Nanobody variants against a Limnobacter isomerase

The binder covered a patch of helix and loop on 5-carboxymethyl-2-hydroxymuconate Delta-isomerase from Limnobacter, where small hydrophobic side chains lay among charged and polar ones. All structures and binding effects described here were predicted by a model, and experiments might show something different.

Target sequence: MPHVTVEYSSNLSTLDVPWVLYKLNQCLVDLDIFQESDIKTRAYRADPFLIGLQDEAVEHAFFVVRVEMLSGRERAVKVQVGQALLRTLEVLRIGLPEVTTQLTVQVQEIEPEIYFKSYTTGD

Starting nanobody, 117 residues: QVQLQESGGGLVQAGGSLRLSCKASGIIIIGYLLTWYRQAPGKERELVALINIRGLTYTVDSVKGRFTISRDNVQNTVYLEMNNLKPEDTAVYYCNAVRPKTGVSYWGQGTQVTVSS

Backbone model:
């Protein structure tokens, strides 16, 4: 753990997704909470998508980050993860001119007793 | 032996200010996630503000713009500057330090803040 999932609306057409994923991972590494090799980040482009009922005067977009981590950490640790990731998105200036973009981060916990992990190696 | 000692609480009129201090011994606060919590009578303890090992801060919306967390690494002390205090800020305030990698956590004894109307 952690697993990080990005979902974003397809109208964010100029988004440098590989760079965003790199910066999210760098953020999580810098918190010194996780083992670096355990941080697994992926992105999904939402197409089609709908936000509300659409108003021609305003174009909307979304960019959502979900972090799954094991339970048992102090509340401050989880708040730090969420806030640090949101700040990273703000610094990256996710969005487009004339588009109202919602940036959200959600932290979810997984019970350790029902999380299973194994390794395979090539050598 | 690790100790966190809060001070600076007391009785203050609404609109007033207080500065809480949390002096640490037995640890060096640079390596810790530092947090102020508060607990009002009959309510669950709630997070108020944090400062992480890189110096990034967060404060909850209910106190944003009024409360500021900071630290002094030379004095090994974390602070909560509280301005424009309201009766709803009345609580026992607790200092917490968490070592990020291990999750090891230390708590202070708390200091009472009472805001009169």

Numbering ran sequentially along each chain, without an antibody scheme. At the start, binder L33, T35, Y37, L47 and L50 gathered around target A76 and its helical neighbours, while binder R54 and K101 formed salt bridges with target D30 and D32. Every change was made in the binder, and each variant was compared with the best design so far, called the template.

Variant 1 combined L33F and S105A. Binder L33 in CDR1 had rested against target A76, V77 and Q80, and binder S105 in CDR3 had hydrogen-bonded to target E74. The modelled interface deteriorated, and the starting design remained the template. No reliable placement emerged. A phenyl ring may have crowded the helix, but the effects of the two changes could not be separated.

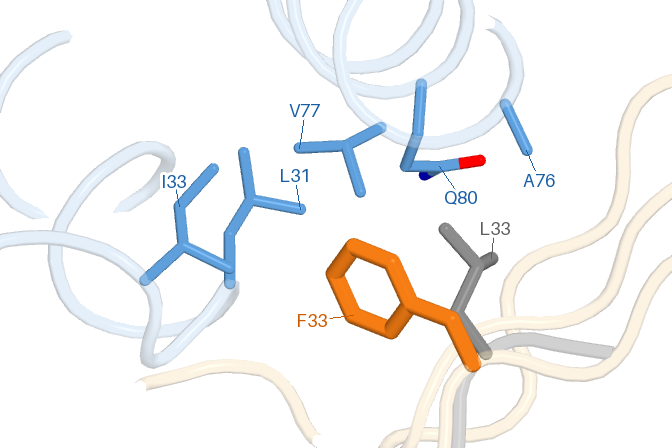
L33F beside target L31, I33, A76, V77 and Q80, with the old side chain gray, the new one orange and target residues blue. Throughout, dashed lines are the polar contacts of just the one model drawn; the text goes by what most predictions agree on, which may be fewer bonds.

Variant 2 made R54I and Y58Q in CDR2, where the arginine had paired with target D30 and the tyrosine had covered target V79 and Q83. It was expected to be a weaker binder and was set aside. Its position on the target was uncertain. Losing either a polar group beside the aspartate or a ring against the helix could have been responsible.

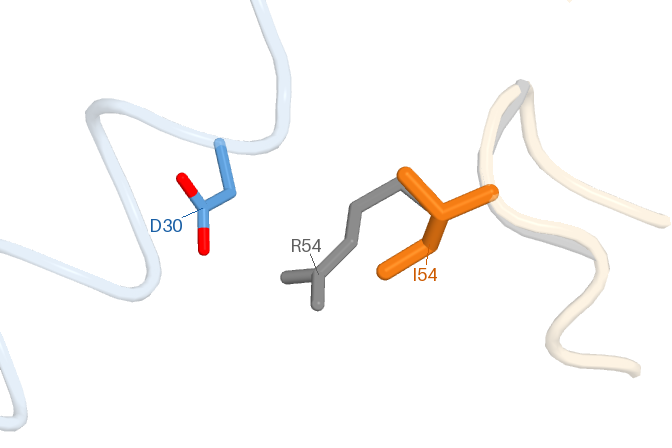
R54I near target D30, with the variant laid onto the template's pose.

Variant 3 carried L56F in CDR2 and K101M in CDR3. Binder L56 had made no steady contact, while K101 had held target D32 through a salt bridge and a bond between backbones. The modelled interface improved greatly, and this became the template. Binder F56 lay against target Q83, A84 and R87, whereas M101 only grazed target D32 through Q35. Binder I53 also met target D32, and binder T57 gained a backbone hydrogen bond to target R87. The ring's added coverage of the helix seemed the likelier source of the gain, though it was not tested alone.

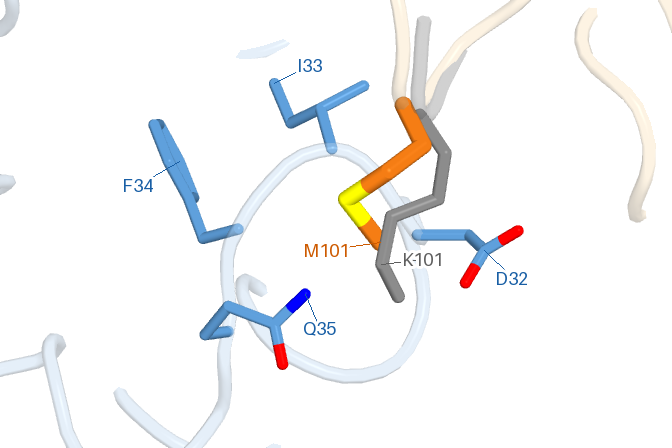
K101M beside target D32, I33, F34 and Q35.

Variant 4 introduced G103N at a CDR3 position that had no lasting contact with the target. The result was expected to be a stronger binder, and the change was carried forward. The asparagine hydrogen-bonded to the backbone of target G72 and E74 and leaned on target R73. Binder P100 and M101 gained backbone bonds to target R73 and D32, respectively, although binder T57 lost its bond and binder N52 its packing against target Q80. The new amide probably helped anchor CDR3 to the target loop.

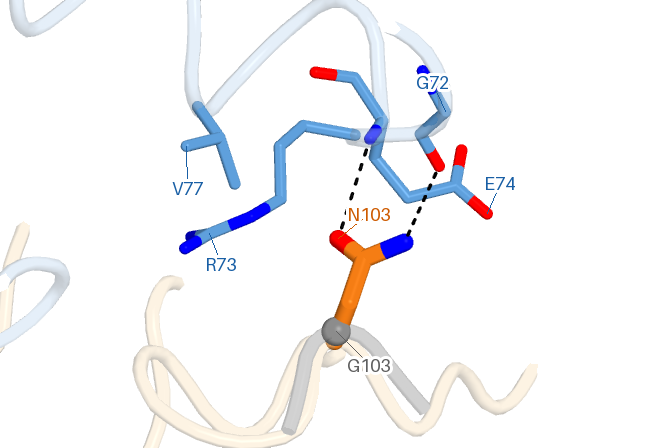
G103N among target G72, R73, E74 and V77.

Variant 5 paired L33F with L50M in CDR2. Both leucines had touched target A76 and Q80, the first also reaching target V77 and the second V79. The modelled interface deteriorated sharply, and neither change was kept. The binder could not be placed with confidence. Both variants containing L33F had now fared poorly, suggesting limited room at the helix, although the methionine may have contributed.

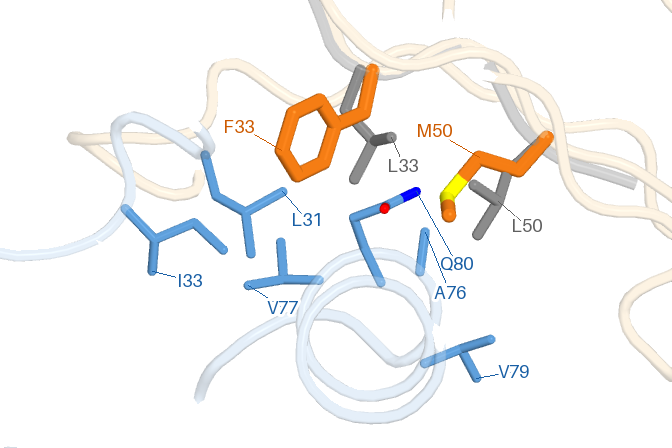
L33F and L50M with target L31, I33, A76, V77, V79 and Q80.

Variant 6 made R54Q and, in CDR3, V98T. Binder R54 had engaged both the charge and the backbone of target D30, and binder V98 had sat against target E74. A weaker binder was predicted, so the template stood. The glutamine kept only the bond to the backbone, and the threonine still touched target E74. Binder S105 lost its hydrogen bond, while N52 regained packing on target Q80. A hydroxyl may have suited position 98 less than a methyl group, but neither change was isolated.

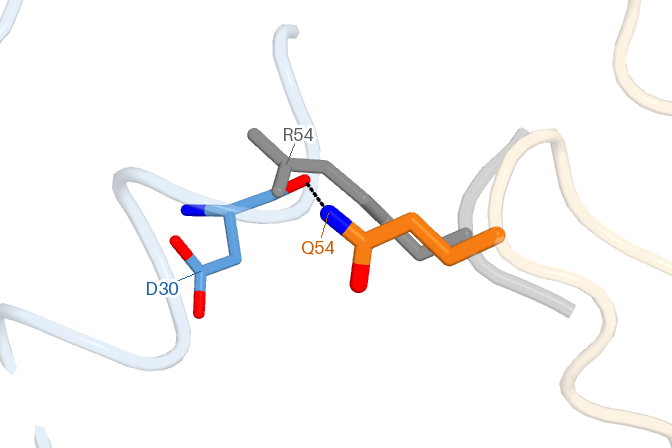
R54Q next to target D30.

Variant 7 changed adjacent CDR3 residues with P100I and M101R. The proline's backbone had bonded to target R73, and the methionine had contacted target D32, I33 and F34. Here the modelled interface deteriorated, and the pair was dropped. Binder I100 kept the bond and reached target I33. Binder R101 formed a salt bridge with target D32, but the backbone bond to that aspartate disappeared, as did its contact with binder I53. Replacing the rigid proline may have altered the loop's shape.

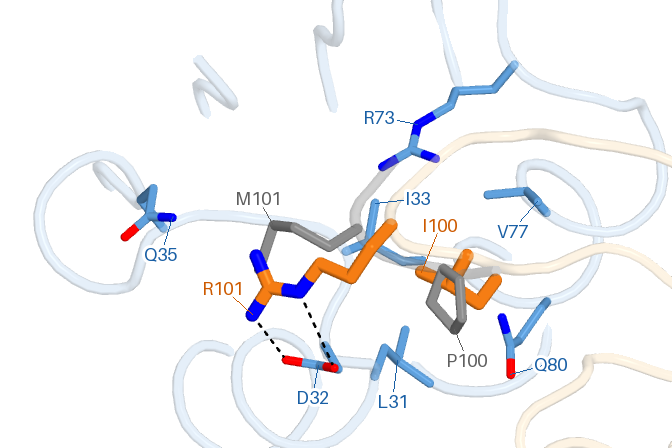
P100I and M101R near target D32, I33, Q35 and R73.

Variant 8 combined L50T and S105Y. Binder L50 had spanned target A76, V79 and Q80, and binder S105 had bonded to target E74. This design was expected to be a weaker binder and was not retained. The threonine scarcely reached the helix, and the tyrosine lay against target E74 without a hydrogen bond. Binder F56 lost target Q83 and A84, although binder N52 and V98 gained packing. The shorter side chain at position 50 plausibly left the helix less well covered.

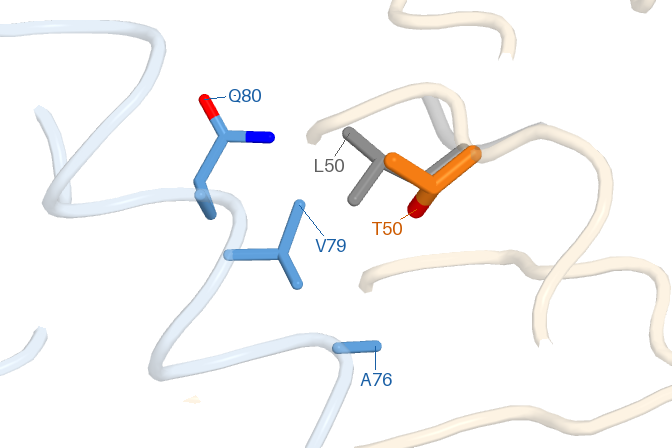
L50T facing target A76, V79 and Q80.

Variant 9 brought together R54N and M101R. Binder R54 had been salt-bridged to target D30, while binder M101 had lain along target D32, I33 and F34. The modelled interface improved, and both changes entered the template. Binder N54 kept a hydrogen bond to the backbone of target D30, so the salt bridge there appeared dispensable. Binder R101 held target D32 by both a salt bridge and a backbone bond. That double attachment, absent in variant 7 where the proline had been replaced, may have explained the gain, though the asparagine could have shared in it.

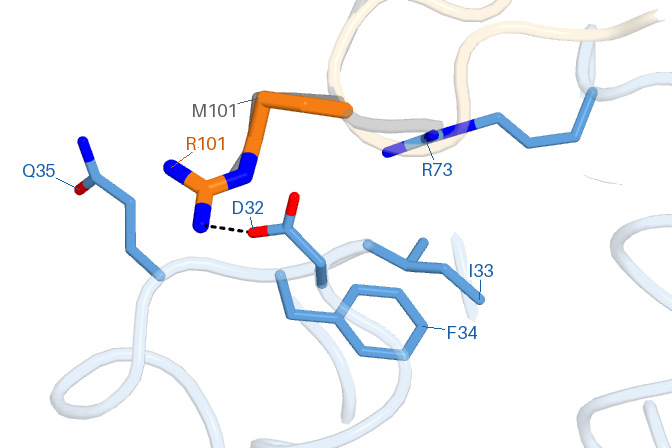
M101R with target D32, I33, F34, Q35 and R73.

Variant 10 carried V98I and P100V. Binder V98 had touched target E74 and V77, and the backbone of binder P100 had bonded to target R73. A much weaker binder was expected, leaving the template unchanged. Those contacts survived, and the new valine added target I33, but binder R101 lost its backbone bond and binder S105 its hydrogen bond. As in variant 7, removing the proline coincided with a looser attachment at the next residue, consistent with a role in shaping CDR3.

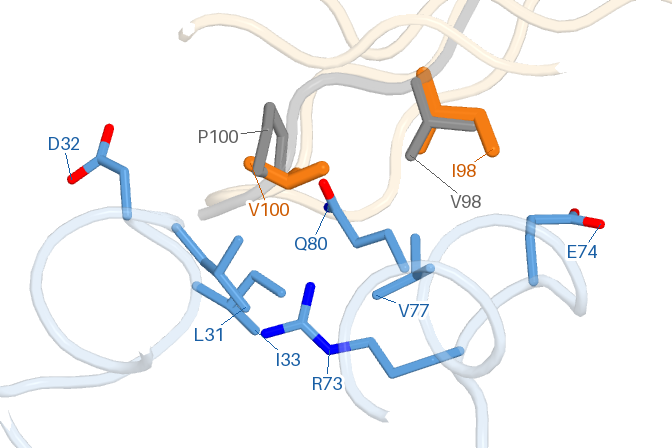
V98I and P100V near target D32, I33, R73, E74 and V77.

Variant 11 made P100H and S105Y, replacing residues that had hydrogen-bonded to target R73 and E74, respectively. The modelled interface deteriorated severely, and both changes were discarded. The predicted arrangement was too uncertain for contacts to be read. Two bulky rings, together with the loss of proline's constraint, may have disturbed the fit of CDR3.

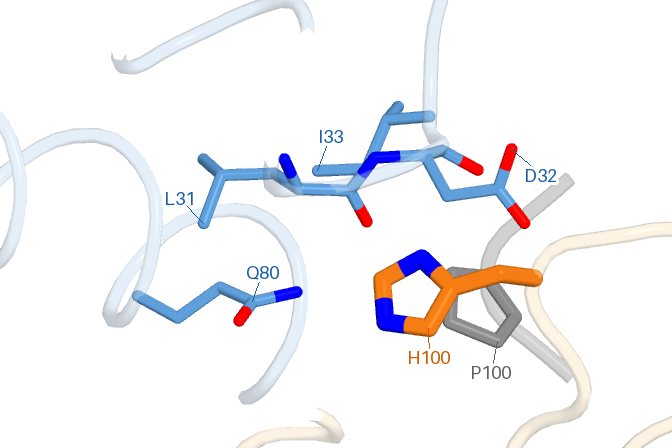
P100H overlaid on the template's pose, with target L31, D32, I33 and Q80.

Variant 12 tested V98I alone, at the valine lying against target E74 and V77. It was expected to be a far weaker binder, so valine stayed. Isoleucine touched the same residues, but binder L47 lost contact with target A76 and binder S105 lost its bond to target E74. One extra carbon may have wedged the surfaces apart. This change could also have accounted for much of the decline in variant 10.

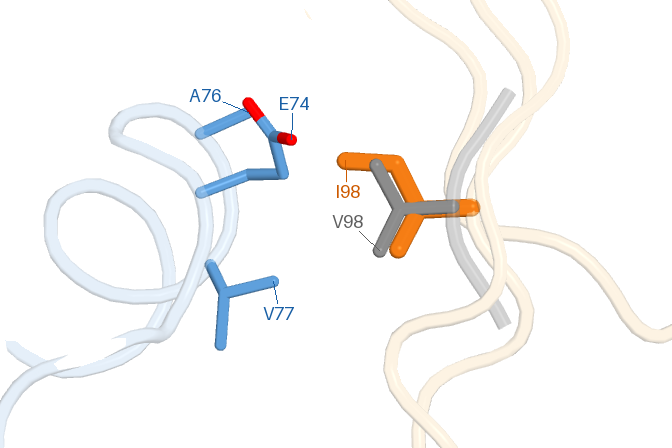
V98I beside target E74, A76 and V77.

Variant 13 paired N54H with Y58F. The asparagine had bonded to the backbone of target D30, and the tyrosine had rested on target V79 and Q83. The modelled interface deteriorated, and the template was retained. Both replacements preserved those contacts. Nearby, target Q80 gained packing from binder N52 but lost it from L50, and binder F56 lost target A84. A small shift of CDR2 was possible, but the contacts did not reveal which change mattered.

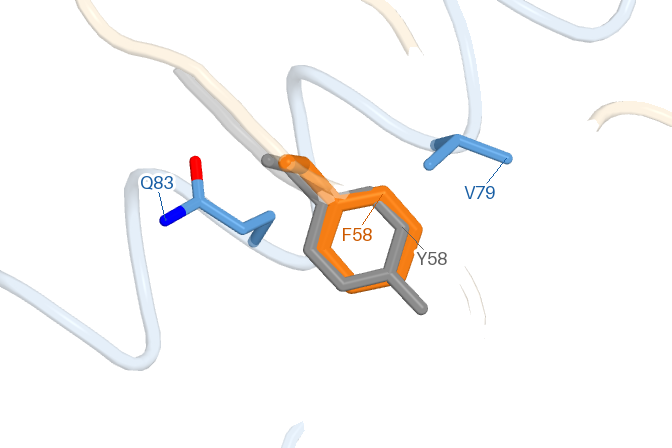
Y58F against target V79 and Q83.

Variant 14 introduced L50K and R101Q. Binder L50 had covered target A76, V79 and Q80, and binder R101 had been doubly attached to target D32. The prediction was for a much weaker binder, and neither change went forward. No dependable binding geometry was found. Placing a charge against a largely hydrophobic patch and removing the aspartate's charged partner were both plausible costs.

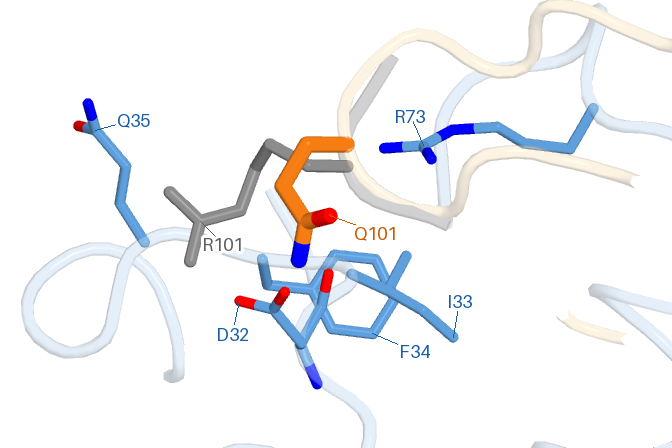
R101Q superimposed on the template's pose, near target D32, I33, F34, Q35 and R73.

Variant 15 made S105A alone, removing the hydroxyl that had bonded to target E74. The modelled interface was essentially unchanged in quality, and the template kept its serine. Alanine still touched the glutamate. The hydrogen bond therefore seemed to contribute little, making its loss an unlikely explanation for earlier declines and pointing toward L33F in variant 1.

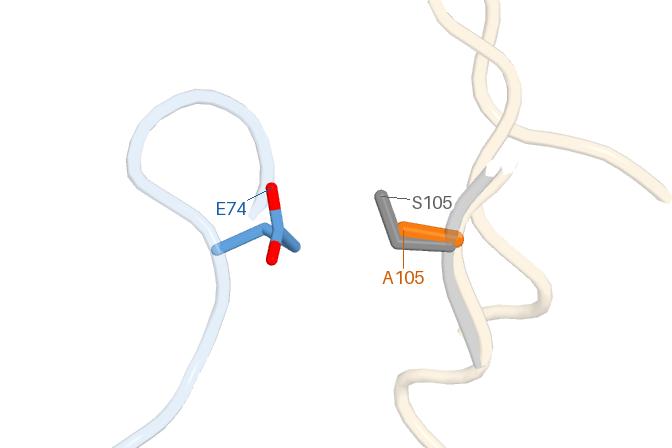
S105A next to target E74.

Variant 16 combined L33G and R101F. The leucine had contacted target A76, V77 and Q80, and the arginine had paired with target D32. The modelled interface deteriorated greatly, and the variant was set aside. The model settled on no convincing placement. Glycine probably left a gap over the helix, and phenylalanine offered no charge to the aspartate, though their shares of the loss were unknown.

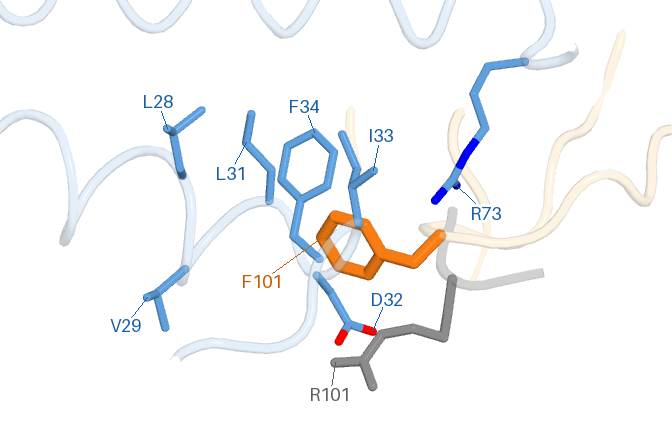
R101F laid onto the template's pose, near target L31, D32, I33, F34 and R73.

Variant 17 carried only R101N, at the residue that had made a salt bridge and a backbone bond with target D32. It was expected to be a far weaker binder, and arginine was kept. Asparagine made only glancing contact with the aspartate, while binder N52 regained packing on target Q80. The short, neutral side chain apparently lacked the reach and charge to hold this loop.

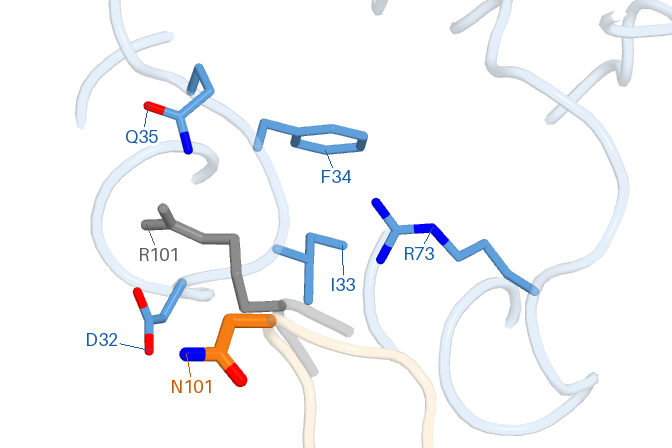
R101N beside target D32, I33, F34, Q35 and R73.

The best design overall was variant 9, which differed from the start by R54N, L56F, K101R and G103N. Its interface was confidently modelled, and it was expected to be a much stronger binder than the starting nanobody.

Final sequence: QVQLQESGGGLVQAGGSLRLSCKASGIIIIGYLLTWYRQAPGKERELVALININGFTYTVDSVKGRFTISRDNVQNTVYLEMNNLKPEDTAVYYCNAVRPRTNVSYWGQGTQVTVSS

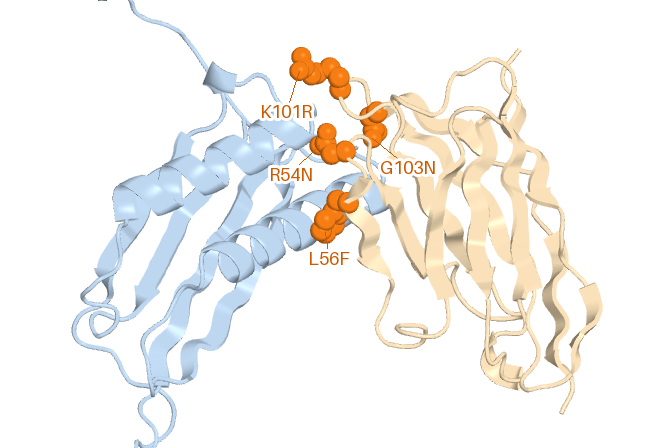
The whole final complex, with the target pale blue, the binder pale orange and side chains that differ from the start shown as orange spheres.

Along the target helix from A76 to R87, the predictions favored closely fitted hydrophobic side chains: leucines at binder positions 33 and 50, valine at 98, phenylalanine at 56 and tyrosine at 58, supported by binder T35, Y37, L47 and N52. Around that core they favored polar partners, with binder N103 bonding to the backbone of target G72 and E74, binder N54 to the backbone of target D30, and binder R101, preceded by proline, pairing with target D32. Single changes supported the choices at 98, 101 and 103, while the other preferences rested on paired changes or contacts alone.

The predictions argued against enlarging binder V98 to isoleucine or shortening R101 to asparagine. Less directly, they disfavored a ring or glycine at 33 and the replacements tried for binder L50, Y58 and P100. Binder position 105 accepted serine or alanine, whereas both variants with tyrosine there fared worse. Overall, the modelled target preferred a snug cover for its helix and a CDR3 shaped to meet the backbones of the adjoining loops.